# Fitting a minibinder to a ribosomal-protein-serine acetyltransferase

The binder covers one side of a target helix, a neighbouring strand and nearby loops, a surface where hydrophobic side chains lie among arginines and glutamates. The target is a ribosomal-protein-serine acetyltransferase from Thermoactinomycetaceae.

Target sequence: MLSHRIDQSTELKLLERHHAGAIFRLVDANRDHLRPWFFWVDETKNVSDSEQFVQKALEGFARGTEIHLGIWVDGEMAGIVGAHTIDRIKCYAEIGYWLGERFQGRGIVTRAVRALIDELLGERGLNRVEIRCAASNRRSQGVAERLGFRREGRLKKATLVRGEFEDLLLFGMLAEEWRAGKGEGAGR

Starting binder, 68 residues: SKEESPEPLANKAYIYMEKGDKESEKEAIKALKKIKSPIYKEVVKLIAEKLLKNASKEHIKELKDIIN

The predicted pose of the binder on its target:
Amino acid sequence: MLSHRIDQSTELKLLERHHAGAIFRLVDANRDHLRPWFFWVDETKNVSDSEQFVQKALEGFARGTEIHLGIWVDGEMAGIVGAHTIDRIKCYAEIGYWLGERFQGRGIVTRAVRALIDELLGERGLNRVEIRCAASNRRSQGVAERLGFRREGRLKKATLVRGEFEDLLLFGMLAEEWRAGKGEGAGR
Amino acid sequence: SKEESPEPLANKAYIYMEKGDKESEKEAIKALKKIKSPIYKEVVKLIAEKLLKNASKEHIKELKDIIN
Repeated sequence: MLSHRIDQSTELKLLERHHAGAIFRLVDANRDHLRPWFFWVDETKNVSDSEQFVQKALEGFARGTEIHLGIWVDGEMAGIVGAHTIDRIKCYAEIGYWLGERFQGRGIVTRAVRALIDELLGERGLNRVEIRCAASNRRSQGVAERLGFRREGRLKKATLVRGEFEDLLLFGMLAEEWRAGKGEGAGR
Repeated sequence: SKEESPEPLANKAYIYMEKGDKESEKEAIKALKKIKSPIYKEVVKLIAEKLLKNASKEHIKELKDIIN
């Protein structure tokens, strides 16, 4: 299997079925950190739920509609980065990501998302990638901002955070902007 | 590259696996066997396992070989 090293300590790997245990343990150790942003956290009750997630991720990869990569730091599962939607007709993808709490603050997600965007807008020839974040999710917004995404909209009360409706922020990046090196956030 | 890209091959194999008739089973196996990329190894195994569940008798050994 080909590895995508993104720095000295960090690898991206396509999810494999034997990763399910590591995924489950990471989710289970980080529920309070993840639950506000991800509805699936409470539905991940045992390793078989993570096994189902990996199987569906592999099916989406085979169809060309999803890509899910494990983030491994010094051989330890630290999080996931992926395109949970790839639309080959409209030529765009929507990116999602999460990292265990103790891995925060090291630029890991930003580097992982950069590597995924290079694949989506480069090798896969997509025109556009999107990131959508709750207005209260400052960490996720920071990733999009550091990568130079344009804030394109604010969808009023379009997401649910801790049982309350919140605004959803929409960030976009075009392939032409990415190739031009505008990833430092020169605006829209 | 002159190699066939693994992405269209995996997509083809998946589509034919879902169709499920005898000719589609044959085409899915043909596509799986062309995939050389190590990145696709888990996907190839997954599709072959799904095919094996209802495999024609003549394909059982070949599918087991792909899985292993």

Every structure and outcome here is a model's prediction, untested by experiment. Each variant is made from, and compared with, the incumbent, the best design so far.

## 1. p.Glu49Gly

Glu49, in the binder's third helix, forms a salt bridge with target Arg17. What happens with glycine there?

Computed binding drops sharply, and the model cannot place the binder reliably. Glycine removes the charge and tends to loosen helices; either could be responsible.

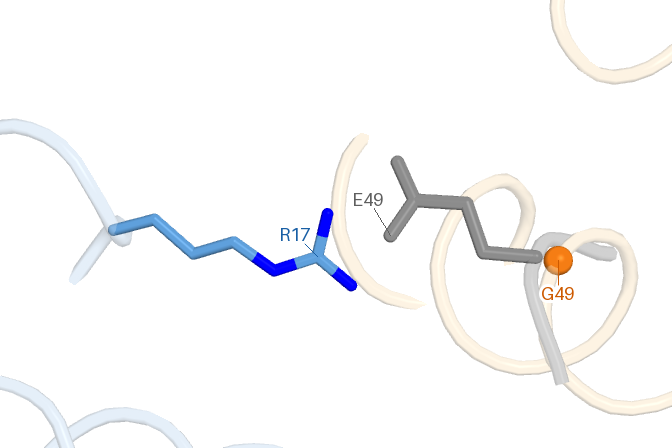
The change p.Glu49Gly near target Arg17, with the old side chain gray, the new one orange and target residues blue. Each close-up shows one of several predicted models, with close polar atoms joined by dashes; only those that persist from model to model count as bonds in the text.

## 2. p.Tyr14Phe and p.Tyr40Arg

Binder Tyr14, in the first helix, lies against target Glu59, Ala62 and Arg63, hydrogen-bonding to the last. Binder Tyr40, in a loop, rests on target Phe61. How do phenylalanine and arginine compare?

The variant ranks far lower, with no dependable binding mode. The missing hydroxyl, the charge replacing a ring beside Phe61, or both may be to blame.

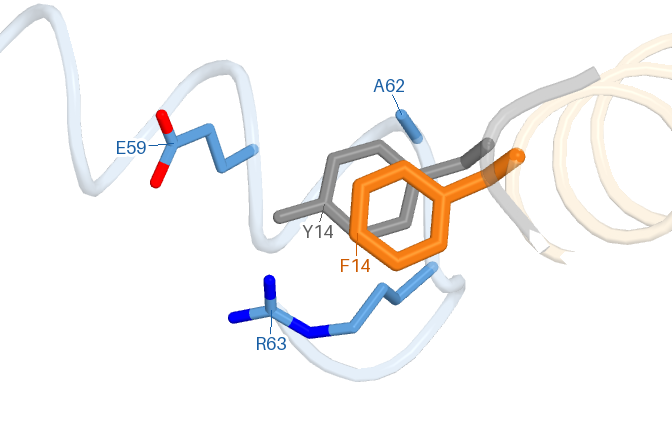
The change p.Tyr14Phe with target Glu59, Ala62 and Arg63.

## 3. p.Glu42Asp

Glu42, in the binder's third helix, touches target Leu58, forms a salt bridge with Arg17 and presses against the like-charged Glu16. What does a shorter acid do?

It makes a better predicted binder, the new incumbent. Asp42 contacts Arg17 and Leu58 and trades the salt bridge for a hydrogen bond to Arg17's backbone. It remains near Glu16 but no longer presses on it, which may ease repulsion.

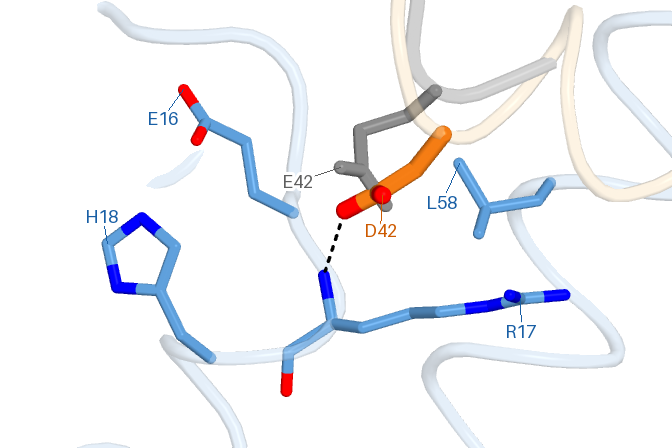
The change p.Glu42Asp with target Glu16, Arg17, His18 and Leu58.

## 4. p.Leu46Val

One turn along, binder Leu46 touches target Leu58 and Glu59. How does the smaller valine fare?

Computed binding goes up, and the change is kept. Val46 holds on to Leu58 but loses Glu59 in this structure. A compact hydrophobic group may sit more comfortably here, though the contacts alone do not explain the gain.

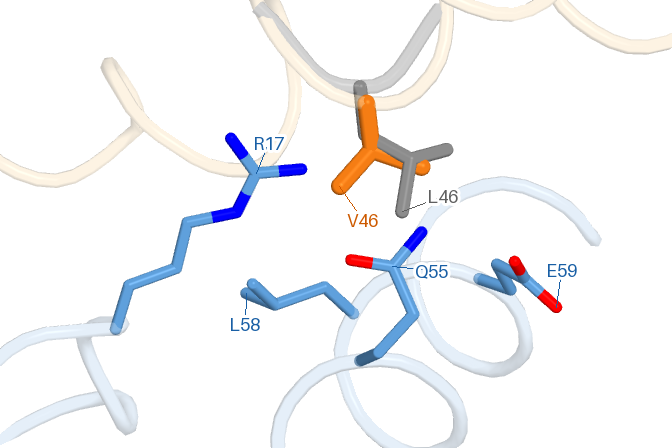
The change p.Leu46Val with target Arg17, Gln55, Leu58 and Glu59.

## 5. p.Lys41Arg and p.Val43Pro

In the third helix, binder Lys41 forms a salt bridge with target Glu16, and Val43 sits on target Phe61 and Ala62. What follows from arginine and proline?

The pair is predicted to be very harmful. Arg41 finds no lasting partner, while Pro43 touches Leu58 and Phe61 but not Ala62. Proline may distort the helix, although its effect cannot be separated from the lost salt bridge.

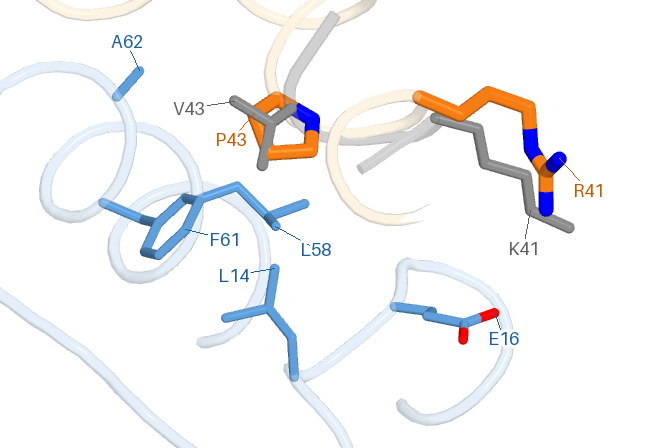
The changes p.Val43Pro and p.Lys41Arg with target Leu14, Glu16, Leu58, Phe61 and Ala62.

## 6. p.Val46Trp

Binder Val46 leans on target Leu58. What does tryptophan make of this spot?

This variant is far less likely to bind, by the model, and its placement is uncertain. The double ring is probably too bulky for the gap between the helices.

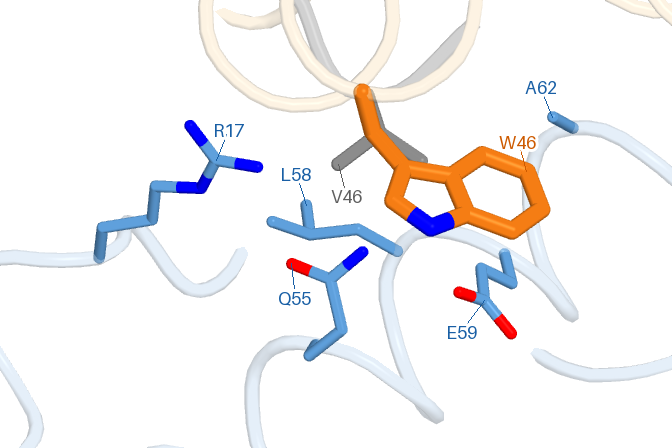
The p.Val46Trp variant laid onto the earlier design's pose, with target Arg17, Gln55, Leu58, Glu59 and Ala62.

## 7. p.Asn11His and p.Glu49Trp

Asn11, in the binder's first helix, hydrogen-bonds to target Arg88 and the backbone of Ala62 and Arg63. Binder Glu49 pairs with target Arg17. How do two aromatic replacements rank?

They rank far lower. His11 keeps the backbone bonds but loses Arg88, and Trp49 makes no stable contact. As in the first variant, the Arg17 salt bridge is gone, a plausible cause that this pair does not isolate.

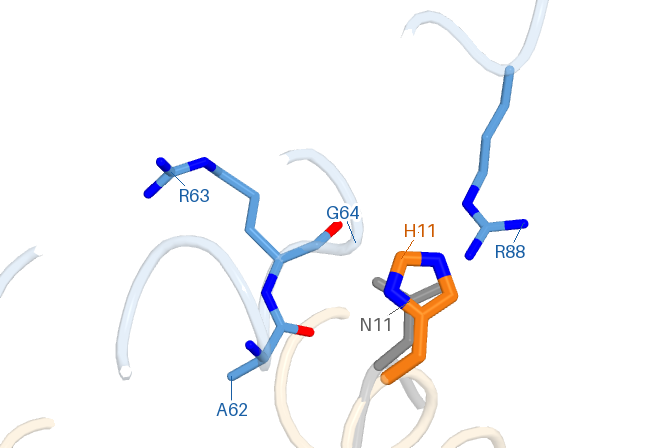
The change p.Asn11His with target Ala62, Arg63, Gly64 and Arg88.

## 8. p.Ala10Ile and p.Ile15Arg

In the first helix, binder Ala10 only grazes target Ala62, and Ile15 has no regular partner. What do isoleucine and arginine bring?

Together they raise computed binding and become part of the incumbent. Ile10 settles against Ala62, and binder Asn11 shifts a hydrogen bond from the backbone of Arg63 to that of Phe61. Arg15 lands near the like-charged target Arg88, and binder Lys41 loses its salt bridge. Fuller packing at position 10 is a plausible explanation, but neither change is tested alone.

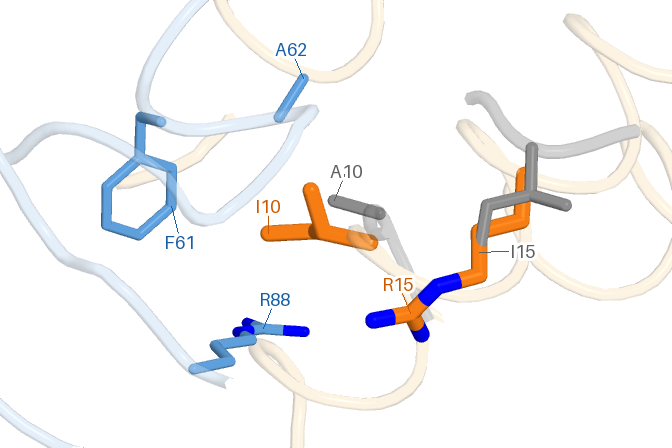
The changes p.Ala10Ile and p.Ile15Arg with target Phe61, Ala62 and Arg88.

## 9. p.Asn11Gln and p.Val46Leu

Binder Asn11 now bonds to target Arg88 and the backbone of Phe61 and Ala62, while Val46 touches target Leu58 and Glu59. What if both are lengthened?

The ranking hardly moves, and the incumbent stays. Gln11 gives up those hydrogen bonds to rest on target Gly64, and Leu46 keeps valine's partners. Asparagine's bonds thus seem dispensable, and valine's edge over leucine may depend on context, though the changes could offset each other.

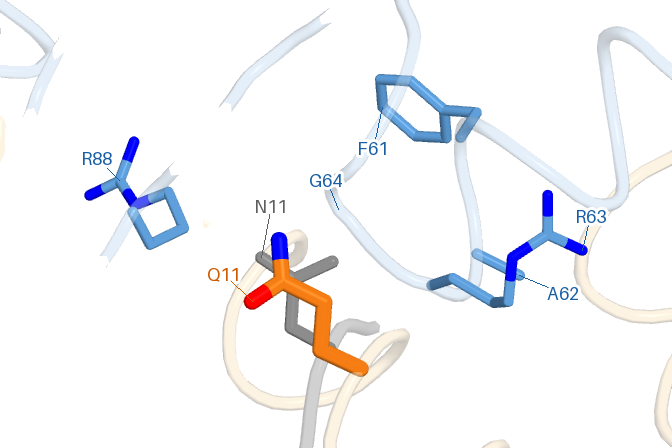
The change p.Asn11Gln with target Phe61, Ala62, Arg63, Gly64 and Arg88.

## 10. p.Ala31Ile and p.Ile47Val

Ala31, in the binder's second helix, makes no consistent target contact; Ile47, in the third, lies on target Ala62. What comes of enlarging one and trimming the other?

The result is a better predicted binder, and both changes carry forward. Ile31 still has no target partner, and Val47 only brushes Ala62. The contacts do not account for the gain, which might arise within the binder's own fold.

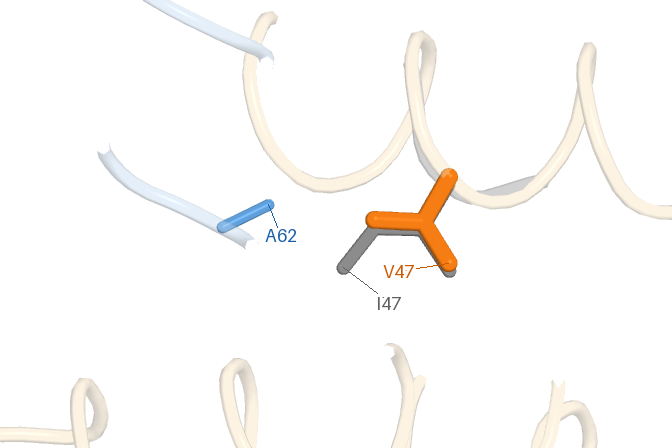
The change p.Ile47Val with target Ala62.

## 11. p.Ile10Lys

Binder Ile10 nestles against target Ala62. How is a lysine received?

Computed binding falls steeply. Lys10 touches Phe61 and Ala62 and bonds to Phe61's backbone, but it brings positive charge near target Arg124, and binder Asn11 loses its backbone bonds. Repulsion and the cost of partly burying a charge probably outweigh the new contacts.

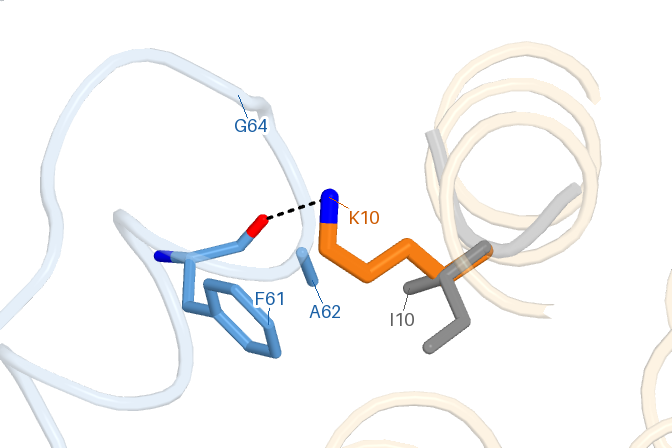
The change p.Ile10Lys with target Phe61, Ala62 and Gly64.

## 12. p.Val43Phe

Binder Val43 covers target Phe61 and Ala62. What does an aromatic ring do in its place?

It makes a much poorer predicted binder. Phe43 reaches target Leu14, Leu58 and Phe61 but leaves Ala62, and Ile39 in the binder's loop loses its hold on target Ser3 and Leu14. The ring seems to crowd that loop away.

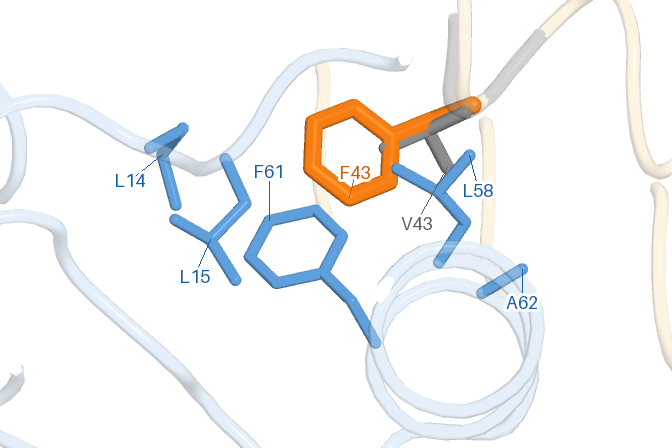
The change p.Val43Phe with target Leu14, Leu15, Leu58, Phe61 and Ala62.

## 13. p.Val43Gly

And what if the same valine, on target Phe61 and Ala62, loses its side chain?

The variant ranks lower, though less drastically than with phenylalanine. Gly43 merely skims Leu58 and Ala62, probably leaving a hollow. This site appears to suit a hydrophobic group of about valine's size.

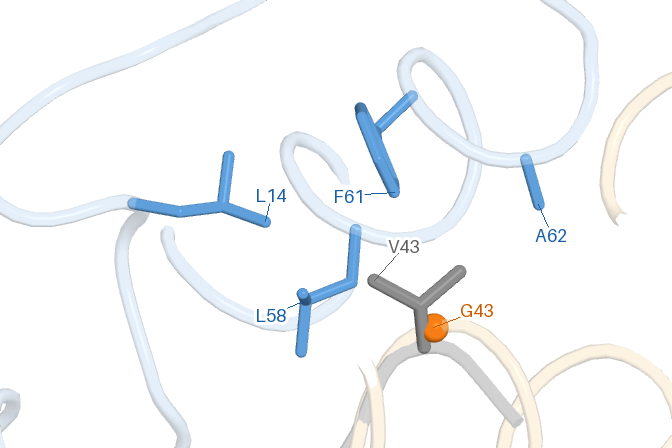
The change p.Val43Gly with target Leu14, Leu58, Phe61 and Ala62.

## 14. p.Glu7Gln and p.Val46Glu

Glu7, in the binder's first helix, touches target Phe61 and forms a salt bridge with Arg124. Binder Val46 meets target Leu58 and Glu59. What happens when the negative charge moves from position 7 to 46?

Binding becomes far less likely, by the model, which offers no trustworthy arrangement. Gln7 cannot form a salt bridge, and Glu46 would face a hydrophobic leucine and another acid. Either could hurt.

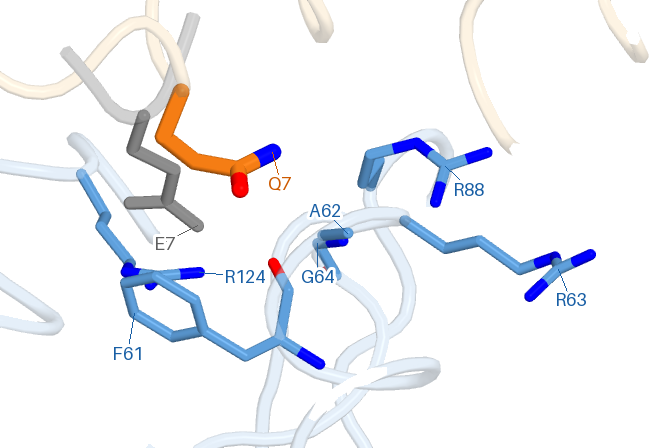
The change p.Glu7Gln with target Phe61, Ala62, Arg63, Gly64, Arg88 and Arg124.

## 15. p.Lys50Gln

Lys50, in the binder's third helix, forms a salt bridge with target Glu59. What does neutral glutamine do?

The change is predicted to be harmless but no improvement, so it is not kept. Gln50 hydrogen-bonds to Glu59, apparently an adequate substitute.

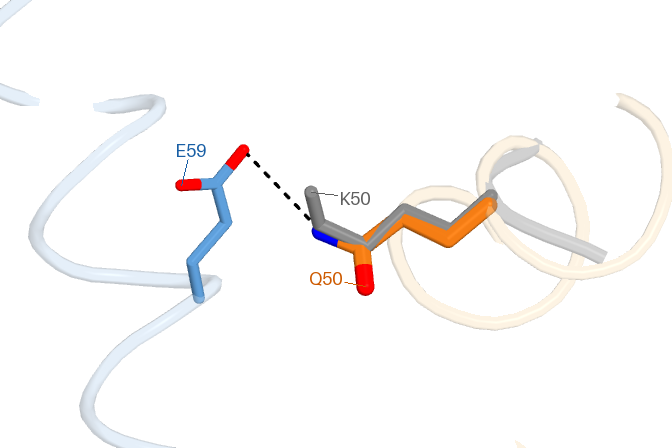
The change p.Lys50Gln with target Glu59.

## 16. p.Lys2Arg

Lys2, near the binder's N-terminus, has no fixed partner on the target. How does arginine compare?

Computed binding stays about level, and the incumbent stands. Arg2 is likewise unengaged, so swapping one positive residue for another probably alters little.

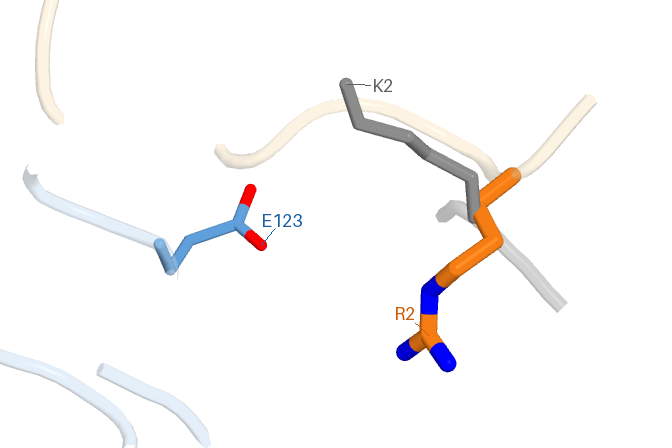
The change p.Lys2Arg with target Glu123.

## 17. p.Glu7Gln and p.Tyr14His

Binder Glu7 touches target Phe61 and pairs with Arg124, while Tyr14 lies over target Ala62 and Arg63. How do glutamine and histidine perform?

The variant ranks far lower. Both keep their neighbours, but Gln7 offers Arg124 a hydrogen bond instead of a salt bridge, and His14 has a smaller, more polar ring. Both variants carrying Gln7 fall steeply, suggesting that the charge matters, although each includes a second change.

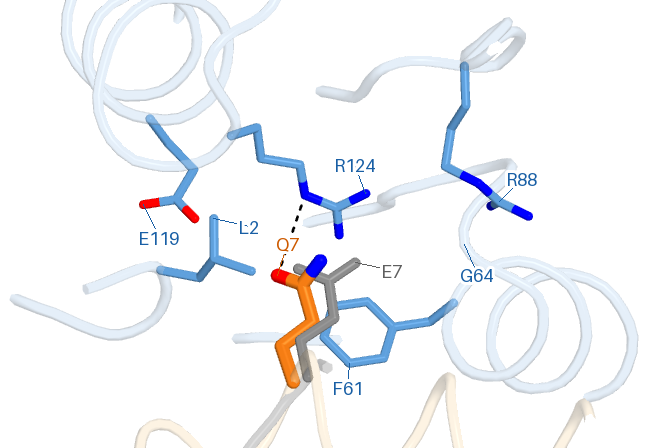
The change p.Glu7Gln with target Leu2, Phe61, Gly64, Arg88, Glu119 and Arg124.

## What the predictions favor

The best design is variant 10, carrying p.Ala10Ile, p.Ile15Arg, p.Ala31Ile, p.Glu42Asp, p.Leu46Val and p.Ile47Val. It ranks far above the start, and its interface is predicted with confidence.

Final binder: SKEESPEPLINKAYRYMEKGDKESEKEAIKILKKIKSPIYKDVVKVVAEKLLKNASKEHIKELKDIIN

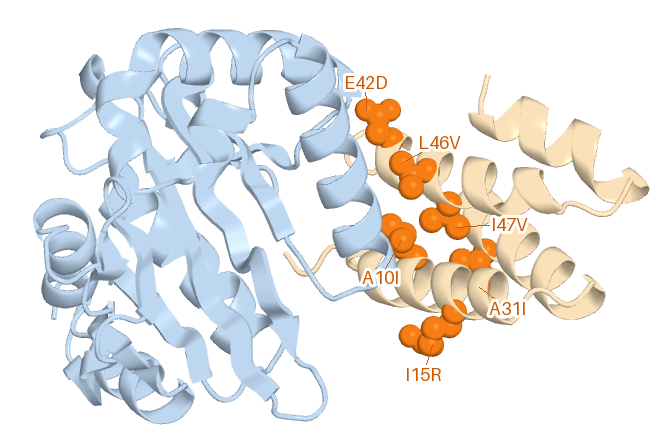
The final complex, with the target pale blue, the binder pale orange and side chains that differ from the start as orange spheres.

Over target Leu58, Phe61 and Ala62, the predictions favor modest hydrophobic side chains: valine at binder position 43, valine or leucine at 46, and probably isoleucine at 10. Binder Ile39 and Tyr40 extend this packing to target Leu14, and Tyr14 covers Ala62 and Arg63, though none is tested alone.

Around that core, the model prefers aspartate to glutamate at binder position 42, by the backbone of target Arg17, and appears to favor glutamates at 49 and 7, facing Arg17 and Arg124. Position 50 accepts lysine or glutamine opposite target Glu59, and position 11 seems to allow asparagine or glutamine.

The predictions weigh against large rings at binder positions 43 and 46, glycine at 43 or 49, and lysine at 10. Proline at 43, arginine at 40 and glutamate at 46 are also suspect, though each appears only alongside another change.